# A nanobody against an actinomycete SlmA-like domain

The target was the tetracyclin repressor SlmA-like C-terminal domain-containing protein from Actinomycetes.

Target sequence: MRGSGRMAALQLIEAIDQHGAERVSQVRDVLVRHPDVRVQDLDVAAELVVGTVELNTHKLMATPHPVQVERVEKELVAMITRYLHGDR

Starting nanobody, numbered sequentially along the chain: QVKLQESGGGLVQPGESLTLSCAVSVRGAVIERAGWYRQAPGKQREMVASISILGITSYLDSVKGRFTVSRDNTKNTVKLQMNSLKPEDTAIYYCNAEIYRDDEDNNYWGQGTQVTVSS

Predicted starting complex, target first:
Amino acid sequence: MRGSGRMAALQLIEAIDQHGAERVSQVRDVLVRHPDVRVQDLDVAAELVVGTVELNTHKLMATPHPVQVERVEKELVAMITRYLHGDR
Amino acid sequence: QVKLQESGGGLVQPGESLTLSCAVSVRGAVIERAGWYRQAPGKQREMVASISILGITSYLDSVKGRFTVSRDNTKNTVKLQMNSLKPEDTAIYYCNAEIYRDDEDNNYWGQGTQVTVSS
Repeated sequence: MRGSGRMAALQLIEAIDQHGAERVSQVRDVLVRHPDVRVQDLDVAAELVVGTVELNTHKLMATPHPVQVERVEKELVAMITRYLHGDR
Repeated sequence: QVKLQESGGGLVQPGESLTLSCAVSVRGAVIERAGWYRQAPGKQREMVASISILGITSYLDSVKGRFTVSRDNTKNTVKLQMNSLKPEDTAIYYCNAEIYRDDEDNNYWGQGTQVTVSS
């Protein structure tokens, strides 16, 4: 299944990092490019992913610890991947 | 085949600046993590700067405030801005990156680019 890999989650995180004020629009565009994404409300999904990534990035930057950063990043990618996979 | 292509090295005077660039040779790849390493003659290779998928950076103490690592996901490149260069920054600089493509993670090294700061 094409949505089982991490590409969609990684591209979402890239879009958030690159596109400041246009983040939600860019995240939505990533979701549209991945036909295996199985979320019920694409606009809400984009906003939830942006909010989750932004909040955790801000927390990590406030108290940077290399091991903690790596662990959080891996779990964020995994969480987003599972959410997008549409486990119903 | 995925390759990392470095550019931007050269010969400069102390106090000058250089920008190194590292580009992924293929489309459809995501840089999960990247870093710049350097190796001077007779010394071990050392990490200079790194940047994660979230954009979180880390630096060697001796370059903090002078070097800045960044990523441009539109061009799928990683850059190292090197300001206030010193003779002790002379080395071959290597890009290293963990890249996700075709459902696989692989780690790659560039061939290196020479930075020489004359004294």

All structures and outcomes here were computed by prediction, and none was confirmed by experiment.

## The three binding loops

Round 1 made three changes to the nanobody: I31→H in CDR1, L54→K in CDR2 and D103→L in CDR3. L54 had rested against target E73, while I31 and D103 only brushed target E14 and G5, respectively. Predicted binding was far weaker, and the starting design remained the current lead. The variant could not be placed reliably on the target. Losing the leucine, the only substantial contact among the three, was a plausible cause, but the changes could not be separated.

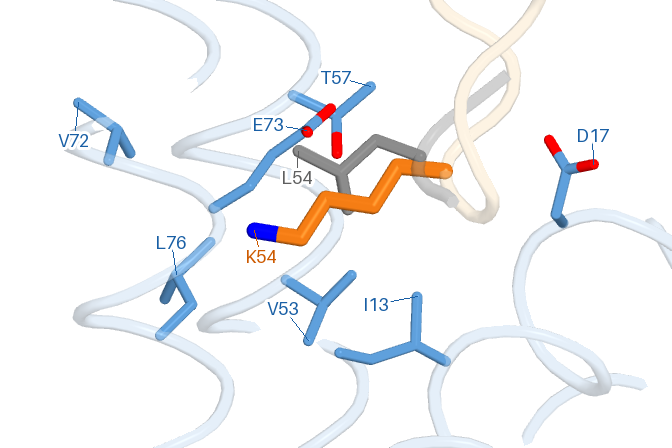
L54→K laid onto the earlier pose near target I13, D17, V53, T57, V72, E73 and L76, with the old side chain gray, the new one orange and target residues blue. Here and below, any dashes link polar atoms that lie close in one sampled model; the text goes by what most predictions agree on, which may be fewer bonds.

Round 2 combined G55→L in CDR2 with R101→S and D103→T in CDR3. G55 had grazed target D17, D103 had grazed target G5, and R101 had no consistent partner. This set was predicted to bind more weakly and was dropped. L55 lay against D17, S101 just reached target M7, and T103 made no lasting contact. Framework N73 also lost its hydrogen bond to the backbone of target E14. Leucine beside a carboxylate may have been a poor match, though no single change could be blamed.

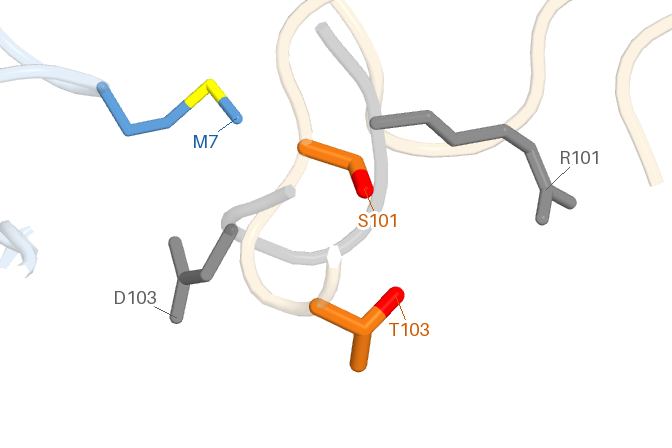
D103→T and R101→S with target M7, the old binder laid onto the new pose.

## Around target R6, L10 and D17

In round 3, D105→N removed the charge from a CDR3 residue that formed a salt bridge with target R6. Predicted binding was essentially unchanged, and the lead stayed as it was. N105 kept only a faint contact with R6, and binder N73 again lost its hydrogen bond. Neither interaction seemed essential, perhaps because binder E32 offered R6 another acidic partner.

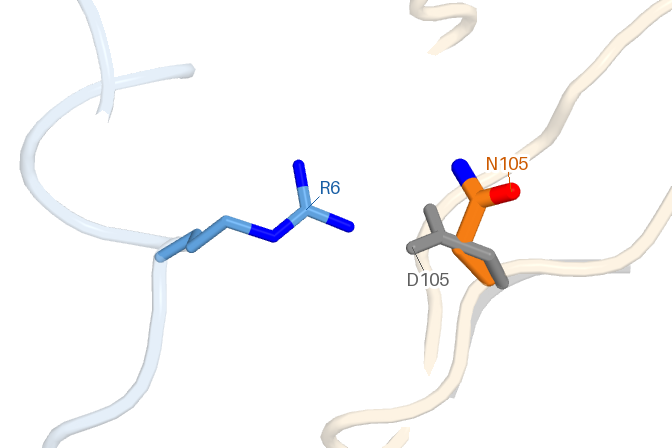
D105→N beside target R6.

Round 4 tried I53→P in CDR2, where the isoleucine sat against target L10, I13 and E73. The result was far weaker predicted binding, and the change was discarded. No dependable pose emerged. Proline has less nonpolar reach, lacks a backbone NH and restricts the chain, so it may have spoiled both the hydrophobic contact and the shape of the loop.

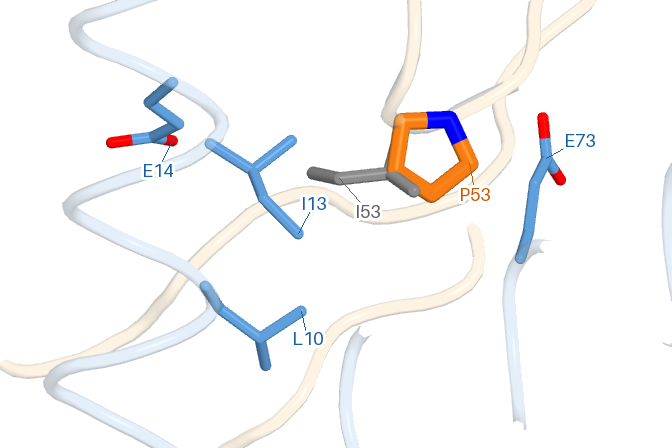
I53→P with target L10, I13, E14 and E73.

Round 5 changed G55→R on its own, at the glycine that skimmed target D17. Predicted binding became stronger, and this variant became the current lead. R55 lay along D17 and formed a salt bridge with it. Leucine had also reached D17 in round 2, but arginine supplied a complementary charge, which probably explained its benefit.

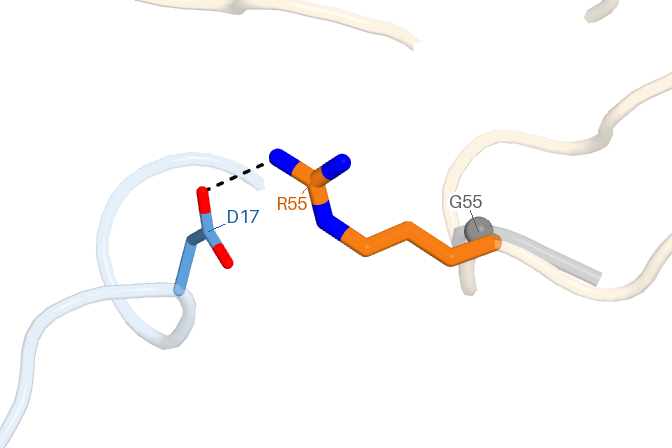
G55→R beside target D17.

Round 6 introduced E32→P in CDR1, replacing a glutamate that paired with target R6 and leaned on target L10. It weakened predicted binding and was not kept. P32 hardly reached either residue. Binder E98 picked up a salt bridge to R6, while framework R71 lost its own to target E14, and binder L54 traded target L76 for I13. This rearrangement suggested that the proline disturbed how the nanobody sat, beyond simply removing a charge.

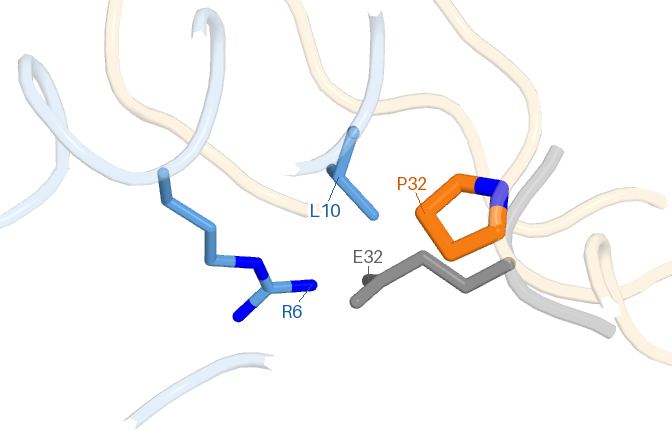
E32→P with target R6 and L10.

## CDR3, CDR1 and their neighbors

Round 7 tested D103→S, at a residue that hovered near target R2, G3, S4 and G5. Predicted binding held level, so the lead kept its aspartate. S103 lightly touched G3 and S4. Both side chains appeared to contribute little at this edge of the interface.

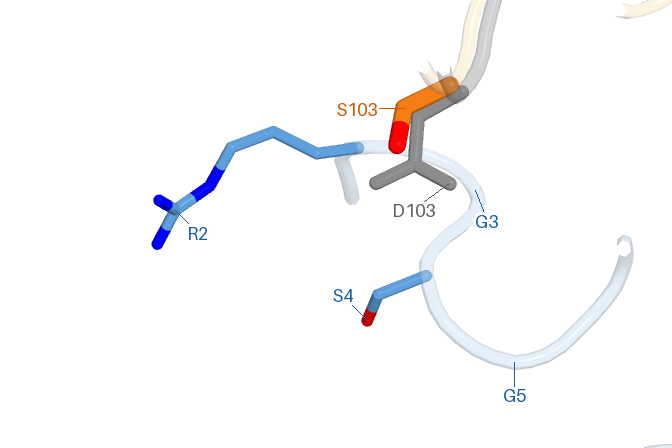
D103→S near target R2, G3, S4 and G5.

In round 8, I31→V shortened a side chain that had only glancing contact with target E14. There was no appreciable change in predicted binding, and the valine was not adopted. V31 touched E14 just as lightly, consistent with a peripheral position. Contacts from binder V30 to target M7, L54 to target L76 and R71 to target E14 disappeared at no evident cost.

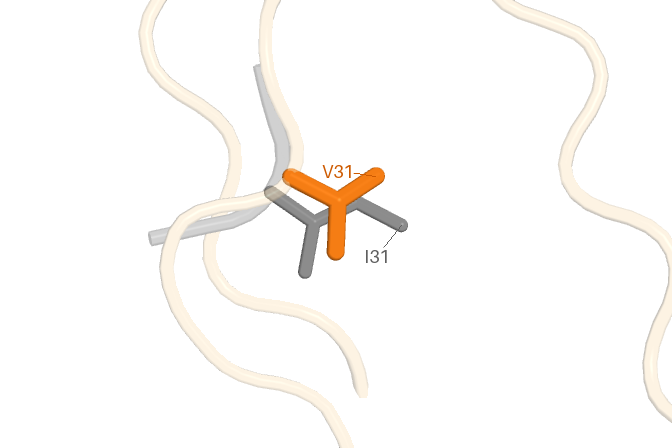
I31→V, with no target residue close enough to be drawn.

Round 9 made Y100→H in CDR3. The tyrosine had lain across target R6, M7 and L10 and hydrogen bonded to the R6 backbone. The variant was predicted to bind about as well as the lead, which retained Y100. Histidine covered the same residues and also hydrogen bonded to R6, so either polar aromatic ring seemed able to do the job.

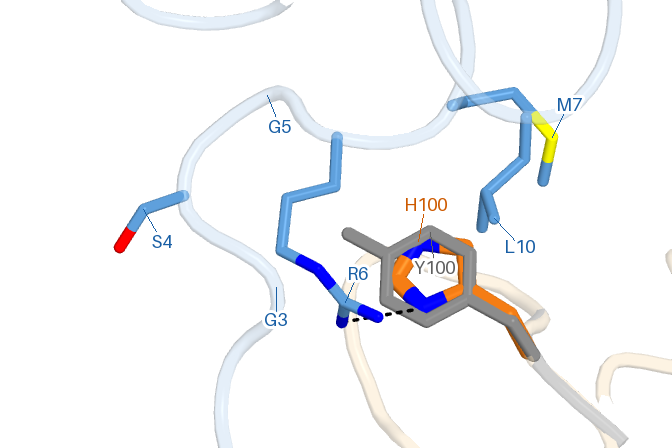
Y100→H with target G3, S4, G5, R6, M7 and L10.

Round 10 brought in I56→Y in CDR2 together with D103→Y and D105→Y. I56 had nestled against target L60, M61 and V69, D103 had loosely bordered target residues 2 to 5, and D105 had paired with target R6. Predicted binding fell sharply, and none of the tyrosines was kept. The complex had no trustworthy pose. Since D105 had already given up its charge harmlessly, added bulk was the likelier problem, possibly at the hydrophobic patch around binder position 56.

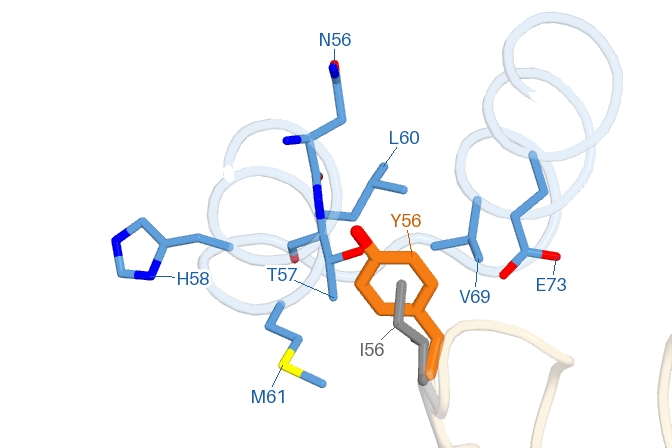
I56→Y laid onto the earlier pose among target N56, T57, H58, L60, M61, V69 and E73.

Round 11 trimmed A29→G in CDR1, where the alanine had no regular contact with the target. Predicted binding stayed about the same, as did the lead. G29 came just within reach of target M7, and the binder's L54 and R71 again let go of target L76 and E14. The methyl group apparently mattered little.

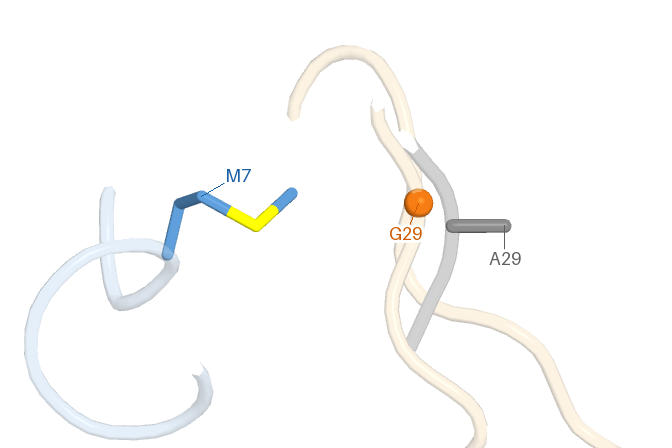
A29→G near target M7.

## CDR2 against target E73 and L60

Round 12 made S52→N, at a serine that hydrogen bonded to target E73. Stronger binding was predicted, and N52 joined R55 in the current lead. The asparagine preserved the hydrogen bond and also fitted closely against E73, as did neighboring binder I53. The larger amide probably filled the space better while still donating to the carboxylate.

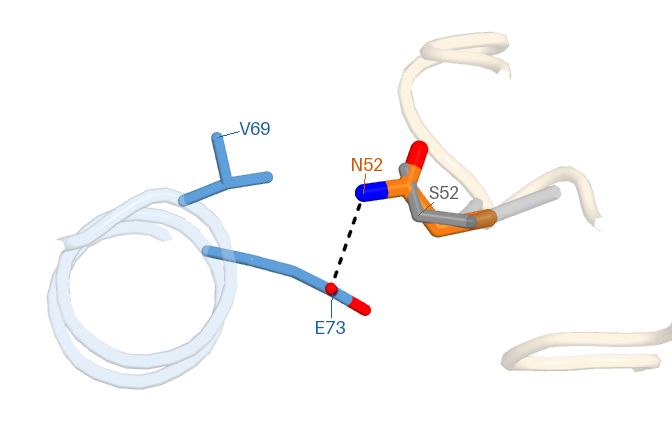
S52→N with target V69 and E73.

In round 13, I56→W replaced the isoleucine lying against target T57, L60, M61 and V69. Predicted binding was much weaker, so the isoleucine stayed. W56 hydrogen bonded to target T57 and reached V72 and E73, but left M61. Binder I53 came away from target E73, and L54 shifted from target L76 to I13 and V53. Despite its new contacts, the indole seemed to push CDR2 out of place, in keeping with the suspicion about tyrosine here.

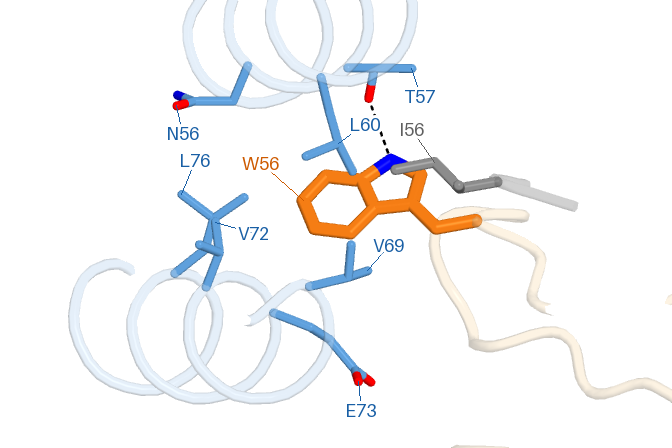
I56→W among target N56, T57, L60, V69, V72, E73 and L76.

## CDR3 at the target's N terminus

Round 14 took D103→Y alone, where the aspartate had skirted target S4 and G5. Predicted binding weakened, and the change was set aside. Y103 settled against target G3, while binder Y100 lost its hydrogen bond to the backbone of target R6. The ring may have nudged CDR3 off a better position, and it could also have contributed to the loss in round 10.

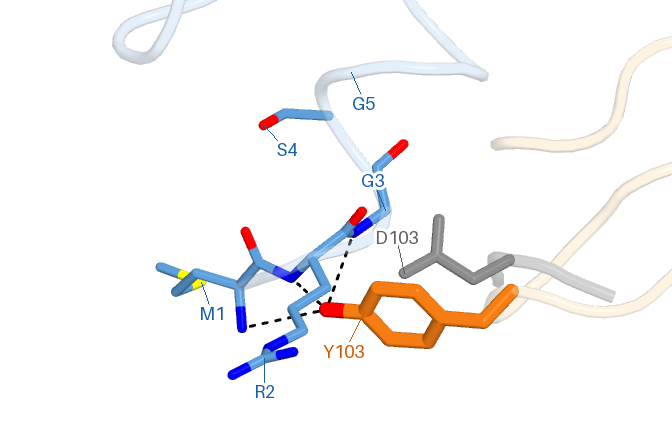
D103→Y with target M1, R2, G3, S4 and G5.

Round 15 put D103→Q at the same site beside target S4 and G5. It made no real difference to predicted binding and was not carried forward. Q103 merely brushed target R2. Like serine, this flexible polar side chain seemed to be tolerated because it stayed out of the way.

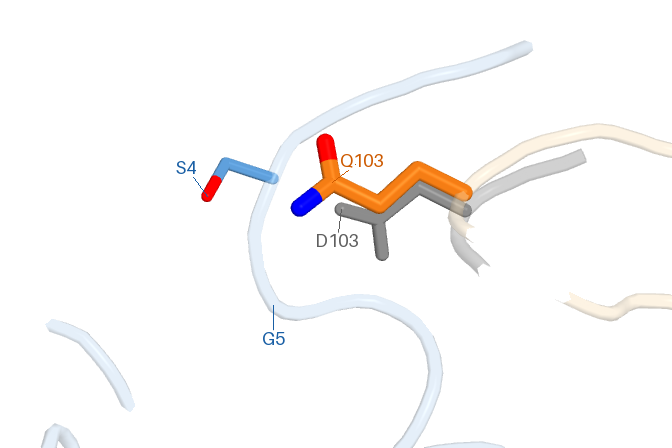
D103→Q near target S4 and G5.

## CDR1 and CDR2 on the target helices

Round 16 tried L54→S, at the leucine resting on target E73 and L76. Predicted binding dropped steeply, and L54 was retained. The serine made only slight contact with target I13, D17 and T57. In CDR3, D103 met target G3 and Y100 lost its hydrogen bond to the R6 backbone. The L76 contact had lapsed harmlessly before, so the leucine's overall nonpolar bulk probably mattered more than that one partner. This also fitted the result with lysine in round 1.

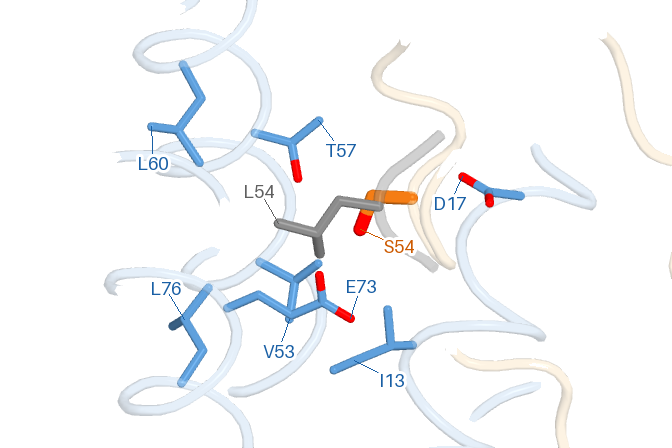
L54→S among target I13, D17, V53, T57, L60, E73 and L76.

Round 17 combined V30→S, I53→M and D105→L. V30 had covered target M7, L10 and E14, I53 had contacted target L10, I13, E14 and E73, and D105 had paired with target R6. The variant was predicted to bind far more weakly, leaving the lead unchanged. Its position on the target was too uncertain to interpret. Replacing both branched hydrophobic residues around L10 may have been costly, although leucine near the charged R6 could also have hurt.

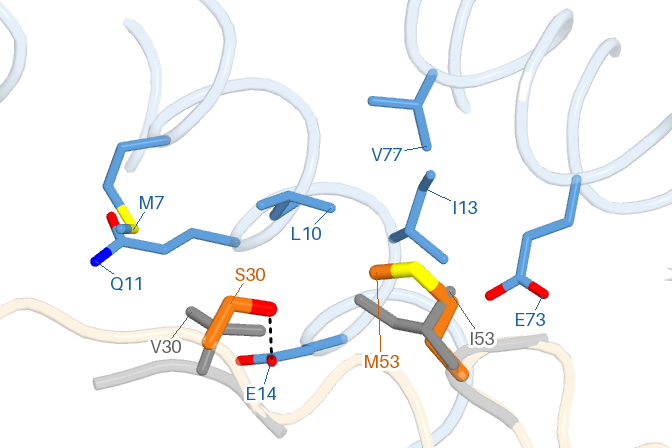
I53→M and V30→S with target M7, L10, Q11, I13, E14, E73 and V77.

Round 18 made G28→N and E32→T in CDR1, with T57→P in CDR2. G28 had grazed target M7, E32 had paired with target R6 and touched L10, and the binder's T57 had no stable partner. Predicted binding was stronger, and all three changes entered the current lead. N28 still only grazed M7, T32 kept L10 without the salt bridge, and P57 gained contact with target M61. Binder V30 moved from target M7 to Q11. The proline may have extended the hydrophobic contact beside I56 or stiffened the loop, but no change was tested alone. Evidently the E32 charge was dispensable in this setting.

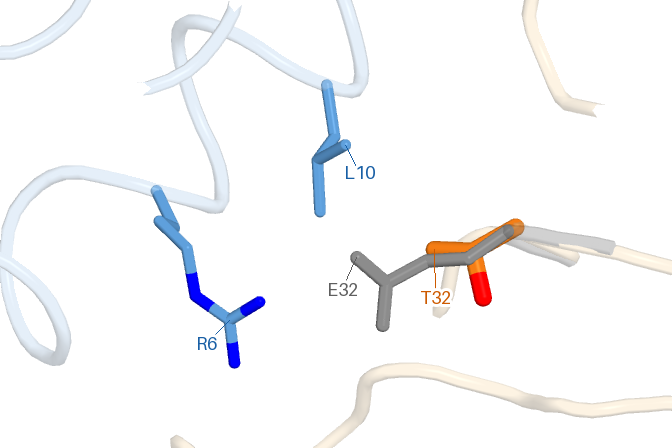
E32→T with target R6 and L10.

## What the target wants

The best design came from round 18 and carried G28→N, E32→T, S52→N, G55→R and T57→P. Its predicted binding was far stronger than that of the starting nanobody, with moderate confidence in the modelled interface.

Final sequence: QVKLQESGGGLVQPGESLTLSCAVSVRNAVITRAGWYRQAPGKQREMVASINILRIPSYLDSVKGRFTVSRDNTKNTVKLQMNSLKPEDTAIYYCNAEIYRDDEDNNYWGQGTQVTVSS

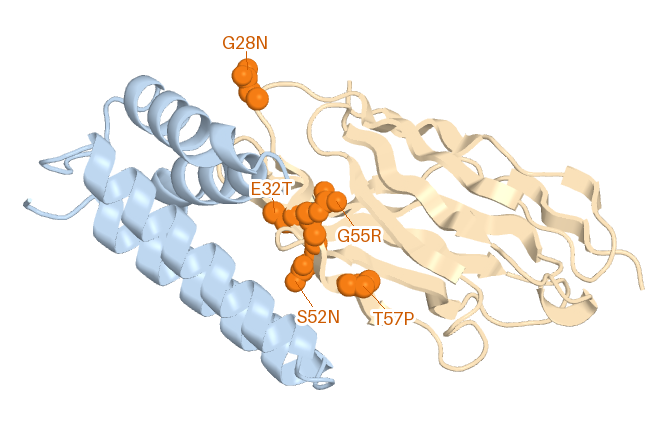
The final complex, with the target pale blue, the binder pale orange and side chains that differ from the start as orange spheres.

The predictions favored an interface built on CDR2, with aliphatic side chains at three binder positions: I53 against target I13, E14 and E73, L54 against target E73 and L76, and I56 against target T57, L60, M61 and V69. They preferred asparagine to serine at 52, hydrogen bonding to target E73. Arginine at 55, facing target D17, also helped, although its salt bridge was not among the final model's main contacts.

Around this core, binder V30 and T32 covered target L10, P57 met target M61, and framework N73 held the backbone of target E14. Position 100 accepted tyrosine or histidine across target R6, M7 and L10. D105 still paired with R6, but each acid facing that arginine had been removable in at least one design. Positions 29 and 31 tolerated conservative trimming, and 103 accepted aspartate, serine or glutamine.

The predictions argued against proline at 32 or 53, a small polar residue at 54, and large aromatic rings at 56 or 103, even where those rings made new contacts.